The target was small ribosomal subunit protein uS7 from Herminiimonas arsenicoxydans.

Target sequence: MPRRREVPKRDILPDPKFGNVDVAKFVNVLMLSGKKSVAENIIYGAFEHIQTKSGKDPLEVFTAAILNCKPLVEVKSRRVGGANYQVPVEVRPVRRMALSMRWLREAANKRSEKSMPQRLAGELLEAAESRGGAMKKRDEVHRMAEANKAFSHFRF

Starting binder sequence: ESPAEAREKQYKKSLRIIIEYVAEYRNERADKILEEMKKSKSKFLQFLAEQIEAGGKVSDEALDELVELFNSLSKEEKEEAARYISLLLQ

Here is the predicted structure of the unmutated complex.
Amino acid sequence: MPRRREVPKRDILPDPKFGNVDVAKFVNVLMLSGKKSVAENIIYGAFEHIQTKSGKDPLEVFTAAILNCKPLVEVKSRRVGGANYQVPVEVRPVRRMALSMRWLREAANKRSEKSMPQRLAGELLEAAESRGGAMKKRDEVHRMAEANKAFSHFRF
Amino acid sequence: ESPAEAREKQYKKSLRIIIEYVAEYRNERADKILEEMKKSKSKFLQFLAEQIEAGGKVSDEALDELVELFNSLSKEEKEEAARYISLLLQ
């Protein structure tokens, strides 16, 4: 008897402009009201600003930014004896991608440039060089995991 | 490197971050926890609270003392210390 059928992961079609799956994933992250064309305009506009502002290949900048912002470890809340504890855990690869993209969106939203394409371009350029708000978030998550590492197992 | 030496290095690494982090983001909740730690009979908890209140500039010598104090704790005392550290980081 088959015990459980694994649910297949949903395939994401590559983006129509670059044929890139990660760009398509990031479009989904940018969608606020389910309007895919608005999200596509944001990321493709950001790529135009990256090229104009830096002269660099926007897809290379995007790829480097995502890679740099991926966390390796994070803390997970656990309840033991009526109290909550933070326990360091390794982040699974799929979640690393999801967190990196989320943090890039969130950090871009907080920037002061006039439009979201401009804000995202600035954030991606900084993140590709290991700077910016998304990198700060990634580093803080790692710092918290490290702070909890030595003493977390004594509660069990 | 021996397992004991690796564990000691990890204790120092985590303690430095704990002290610096709590001192940097100190708030009313943390202050209440630090007060409880200073009133504890545990010399480890007392000294840890003192290092945090000193503003987060912890010397290697203070870290050595903290590890020595921690290693001297009973199992129950180590569990108590881990509880306080967890509370400070929440």
């Amino acid at each position: 008897m088959p015990r459980r059928r694994e649910v297949p992961k949903r395939d994401i079609l590559p983006d129509p402009k670059f044929g890139n799956v990660d760009v398509a994933k990031f479009v989904n992250v940018l969608m606020l009201s389910g309007k895919k064309s608005v999200a596509e305009n944001i990321i493709y506009g950001a790529f135009e600003h990256i090229q104009t502002k830096s002269g660099k290949d926007p897809l290379e900048v995007f790829t480097a930014a995502i890679l740099n912002c991926k966390p390796l470890v994070e803390v997970k809340s656990r309840r033991v004896g009526g109290a909550n504890y933070q326990v360091p855990v390794e982040v699974r690869p799929v979640r690393r991608m999801a967190l990196s993209m989320r943090w890039l969106r969130e950090a871009a939203n907080k920037r002061s440039e006039k439009s979201m394409p401009q804000r995202l371009a600035g954030e991606l350029l900084e993140a590709a060089e290991s700077r910016g708000g998304a990198m700060k978030k990634r580093d803080e998550v790692h710092r918290m995991a490290e702070a909890n590492k030595a003493f977390s197992h004594f509660r069990f | 490197e021996s397992p004991a030496e690796a564990r000691e290095k990890q204790y120092k690494k985590s303690l430095r971050i704990i002290i610096e982090y709590v001192a940097e983001y100190r708030n009313e909740r943390a202050d209440k926890i630090l007060e409880e730690m200073k009133k504890s009979k545990s010399k480890f908890l007392q000294f840890l609270a003192e290092q945090i209140e000193a503003g987060g500039k912890v010397s290697d010598e203070a870290l050595d003392e903290l590890v020595e104090l921690f290693n001297s704790l009973s199992k129950e005392e180590k569990e108590e210390a881990a509880r306080y550290i967890s509370l400070l980081l929440q």

Nothing was measured in the laboratory; all structures and outcomes were computed.

With K13Q+Y21K+E24K, predicted binding weakened sharply. In the starting binder's first helix, K13 and E24 had formed salt bridges with the target's E146 and R143, respectively, while Y21 lay against the target's M144. The variant could not be placed reliably on the target. Lost charge pairing and new lysines near an arginine were plausible causes, but the mutations could not be judged separately. The starting design remained the parent.

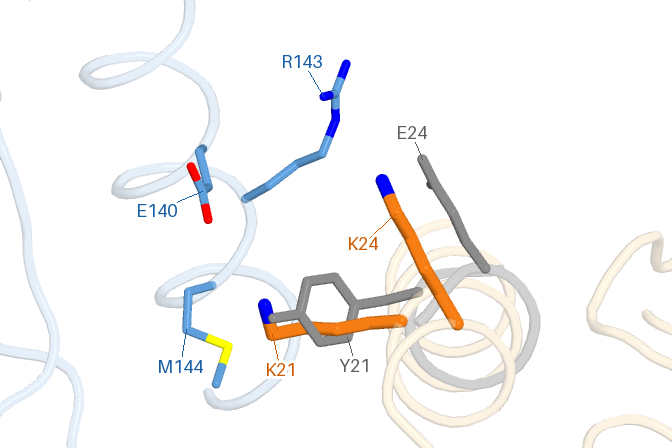
Y21K and E24K near target E140, R143 and M144, with old side chains in gray, new ones in orange and target residues in blue. Dashes in these pictures mark polar contacts in a single prediction; the description keeps to bonds found in a majority of the models.

The Y21A+Q90Y variant's predicted engagement with the target also faded greatly. Alanine at binder position 21 gave up the contact with target M144 and only grazed R143. At the binder's C-terminus, Y90 rested against target N84 and Q86 but lacked the hydrogen bond that Q90 had made to the N84 backbone. Either loss could have contributed, and neither mutation was kept.

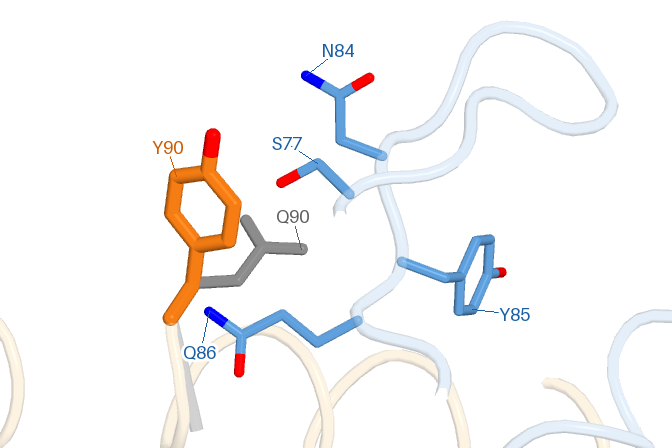
Q90Y beside target N84, Y85 and Q86.

Once I17D+E24Q+R83F was made, the binder was expected to grip far more loosely than the parent. No dependable pose emerged. Binder I17 had nestled against target R143, E146 and A147, so aspartate may have put a charge where a hydrophobic group was needed. However, the variant also removed E24's charge and replaced R83, which had leaned on target Y85 from the binder's fifth helix. The parent was retained.

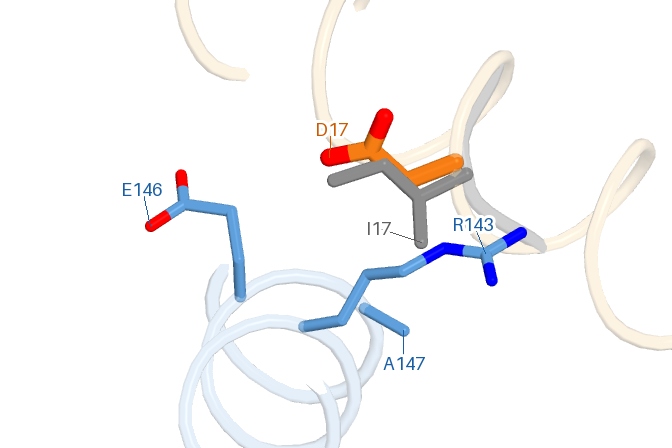
I17D laid onto the parent's pose, near target R143, E146 and A147.

As for S14D, it was predicted to bind more tightly. In the first helix, S14 had hydrogen-bonded to the backbone of target E146 and A150. Aspartate, which cannot donate such bonds when charged, instead hydrogen-bonded to target H153 and lay against A150 and F154. The pose shifted: binder Q10 left target E146, while binder L15 reached F154. The gain probably reflected this new seating as well as the new bond. This variant became the parent.

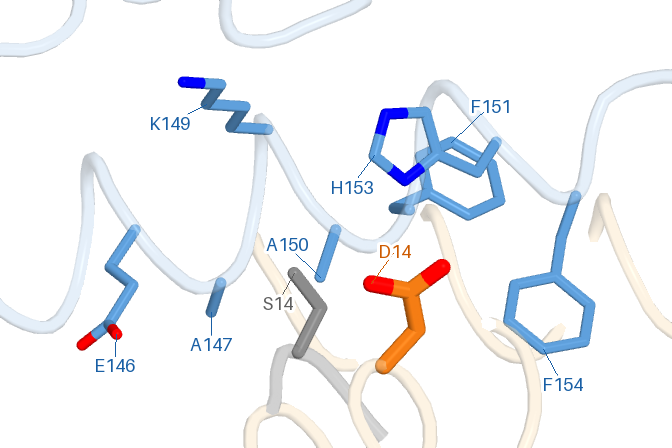
S14D among target E146, A150, H153 and F154.

With Y21L+Y25L+L89V, computed binding fell steeply. In the parent, binder Y21 covered target R143, M144 and A147, and binder Y25 lay against E140 and R143. From the fifth helix, L89 met target A147, N148 and F151. Every replacement was smaller and may have left these surfaces poorly covered, though no reliable pose was available to show it. The mutations were discarded.

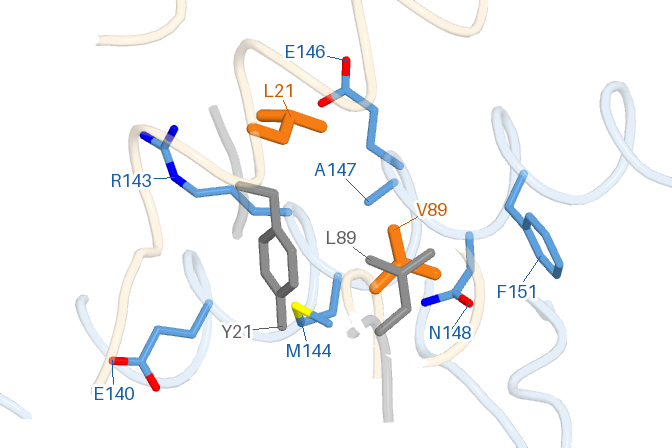
L89V and Y21L near target R143, M144, A147 and F151.

The Y21L+Y25T+F70M variant likewise lost much of its predicted engagement. Binder L21 still touched target R143 and M144 but no longer A147, and T25 made no lasting contact. In the fourth helix, methionine at position 70 met target F156, whereas phenylalanine had met F154. Stripping out these aromatic rings apparently cost more than the new contacts returned, and the parent stood.

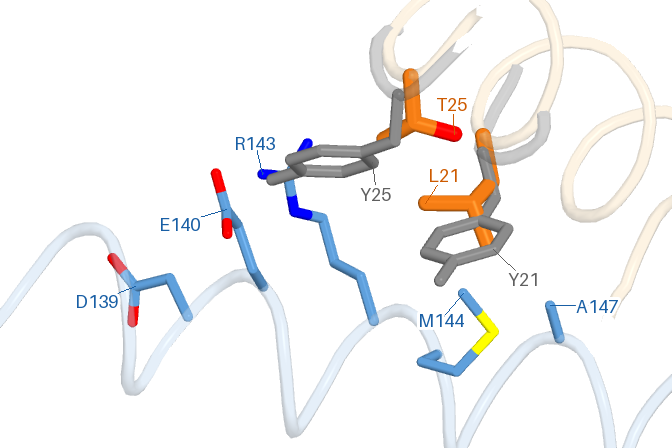
Y21L and Y25T facing target E140, R143, M144 and A147.

Once E79Y+L89I was made, the modelled grip was much looser, and the variant was dropped. Binder E79 had made no stable target contact, whereas L89 had sat against target A147, N148 and F151. Isoleucine branches closer to the backbone than leucine and may have fitted that site badly. Without a trustworthy pose, an effect of the new tyrosine could not be excluded.

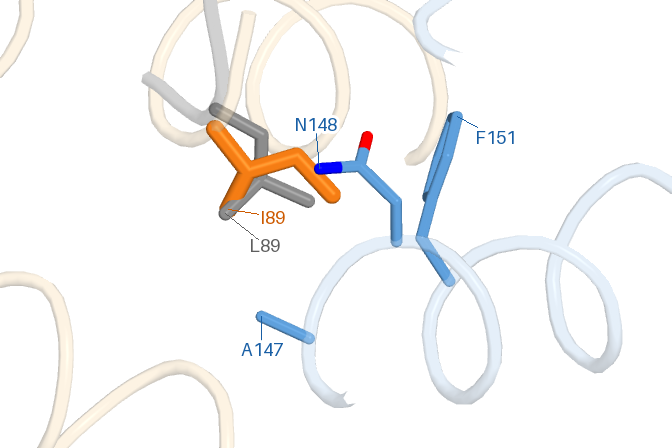
L89I laid onto the parent's pose, beside target A147, N148 and F151.

L15F+Y21F+L73A was predicted to bind more tightly than the parent. Binder F15 kept the contact with target F154, and F21 kept those with R143, M144 and A147, suggesting that the tyrosine hydroxyl was dispensable. Loop position 73 had no persistent target contact before or after. Elsewhere, binder I18 reached target F154, Y25 reached K136, and the L89 backbone hydrogen-bonded to N148. The fit seemed closer, although no single mutation could be credited. All three were carried forward.

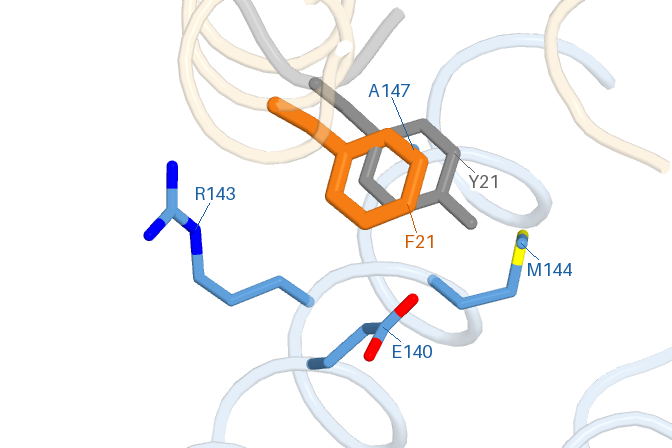
Y21F against target R143, M144 and A147.

With I18V+L89Y, predicted binding dropped sharply, and no credible pose remained. Binder I18 had contacted target A150, F151 and F154, while L89 had also bordered F151. Valine may have left a gap, or tyrosine may have been too bulky for leucine's place. The parent was kept.

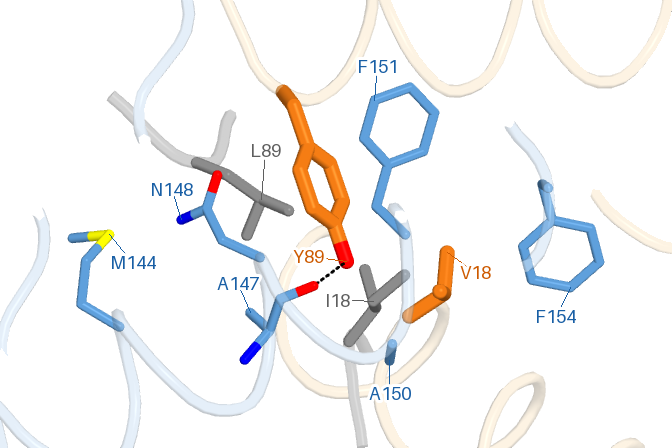
L89Y and I18V around target A147, N148, F151 and F154.

The E24F variant's engagement likely remained steady. Binder E24 had formed a salt bridge with target R143, which the phenylalanine merely brushed. Binder Y25 lost target K136, while binder S86 gained Y85. The salt bridge thus appeared dispensable in this parent, perhaps because water competes with exposed charge pairs. The mutation was not adopted.

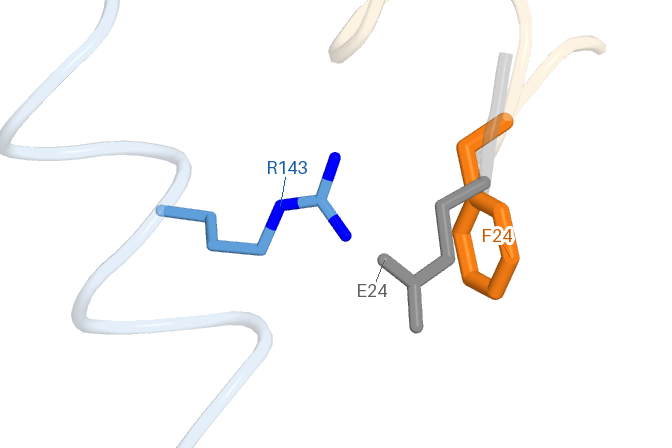
E24F next to target R143.

Once I18V was made alone, the binder was expected to grip about as tightly as the parent. The shorter side chain kept target F154 but lost A150 and F151. This tolerance suggested that the large loss with I18V+L89Y had come from the tyrosine, or from the combination. The parent kept I18.

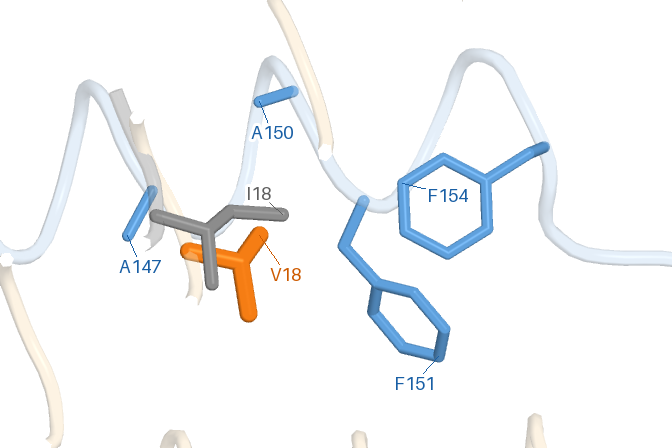
I18V near target A150, F151 and F154.

As for the reversion D14S, it was predicted to bind far more loosely. Serine returned to the backbone of target E146 and A150, and the pose shifted again. Binder positions 10 and 14 lost their hydrogen bonds to target H153, while binder Y11 and F15 left F154. Aspartate therefore appeared to hold the first helix against H153 and F154, and it was retained.

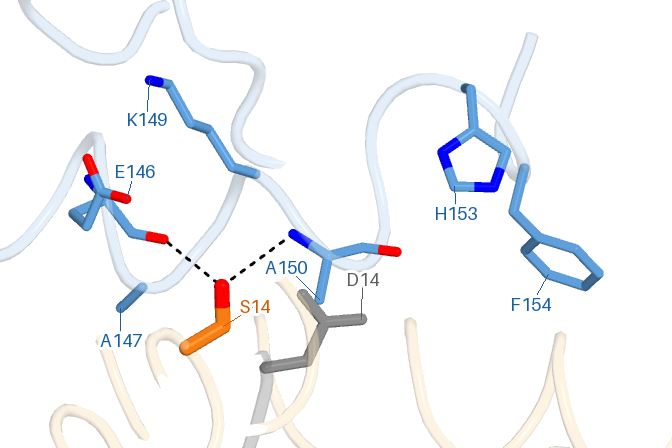
D14S among target E146, A150, H153 and F154.

With F21L+L89M, computed binding weakened greatly. Binder L21 touched the same target residues as F21, so its contacts offered no explanation. Binder M89 kept target A147 and N148 but lost F151 and the backbone hydrogen bond to N148. Binder Q10 also lost its bond to target H153, and A82 left F151. Poorer packing around F151 was a possible cause, and neither mutation was kept.

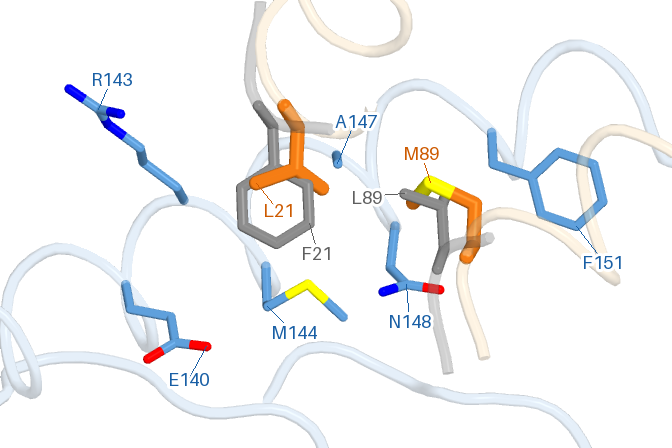
L89M and F21L near target M144, A147, N148 and F151.

The A82D+S86N variant's predicted engagement intensified. Both fifth-helix positions had previously touched only target F151, and both kept that contact. Binder D82 added hydrogen bonds to target Y85 and the F156 backbone, and also rested against F156. Binder N86 hydrogen-bonded to the target's N84 backbone and lay against Y85. Together, these polar side chains seemed to tie the helix to the target's strand and terminal loop, outweighing binder Y25's lost contact with K136. This variant became the parent.

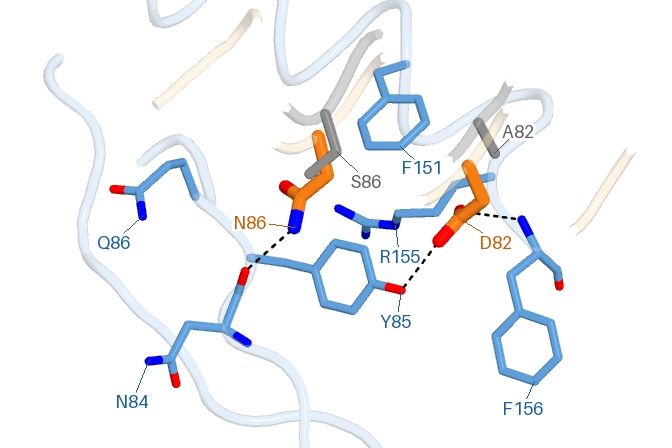
S86N and A82D beside target N84, Y85, F151 and F156.

Once E20Q was made, the expected grip was about the same as the parent's. Glutamate and glutamine at this first-helix position both only skimmed target R143, so the charge probably mattered little. The mutation was not adopted.

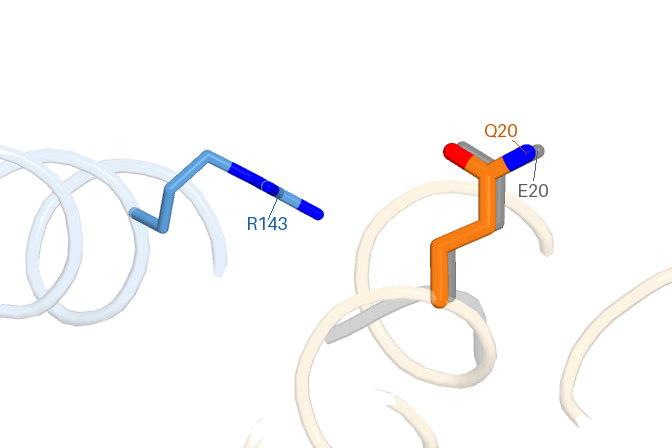
E20Q near target R143.

The best design was therefore the starting binder with S14D+L15F+Y21F+L73A+A82D+S86N. It had a confidently modelled interface and was predicted to bind far better than the start.

Final binder sequence: ESPAEAREKQYKKDFRIIIEFVAEYRNERADKILEEMKKSKSKFLQFLAEQIEAGGKVSDEALDELVELFNSASKEEKEEADRYINLLLQ

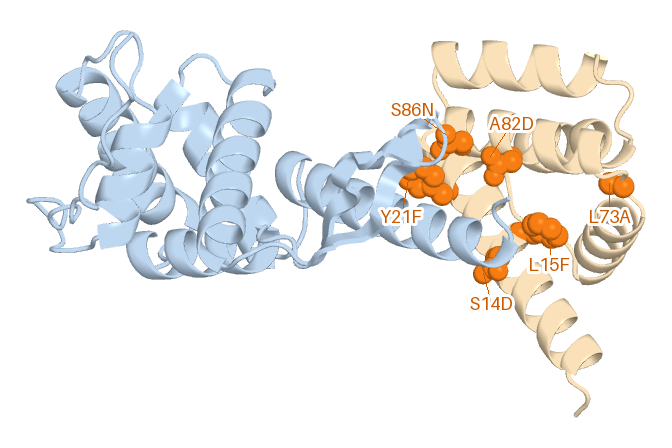
The final complex, with the target in pale blue, the binder in pale orange and side chains that differ from the start as orange spheres.

Overall, the predictions favored a hydrophobic center with polar anchors around it. Along the target's helix from R143 to F154, they favored an aromatic ring at binder position 21 and leucine at 89, supported by nonpolar residues at 15, 17, 18, 70 and 85 and by tyrosine at 25. The preferred anchors were aspartate at 14, facing target H153, and the pairing of D82 with N86, facing target N84, Y85 and F156. Binder positions 20 and 24 tolerated the loss of their charge, and 18 tolerated valine. The clearest change to avoid was a return to serine at 14. Variants that removed the ring at 21, replaced L89 or put a charge at 17 also fared much worse, although each carried other mutations that may have shared the blame.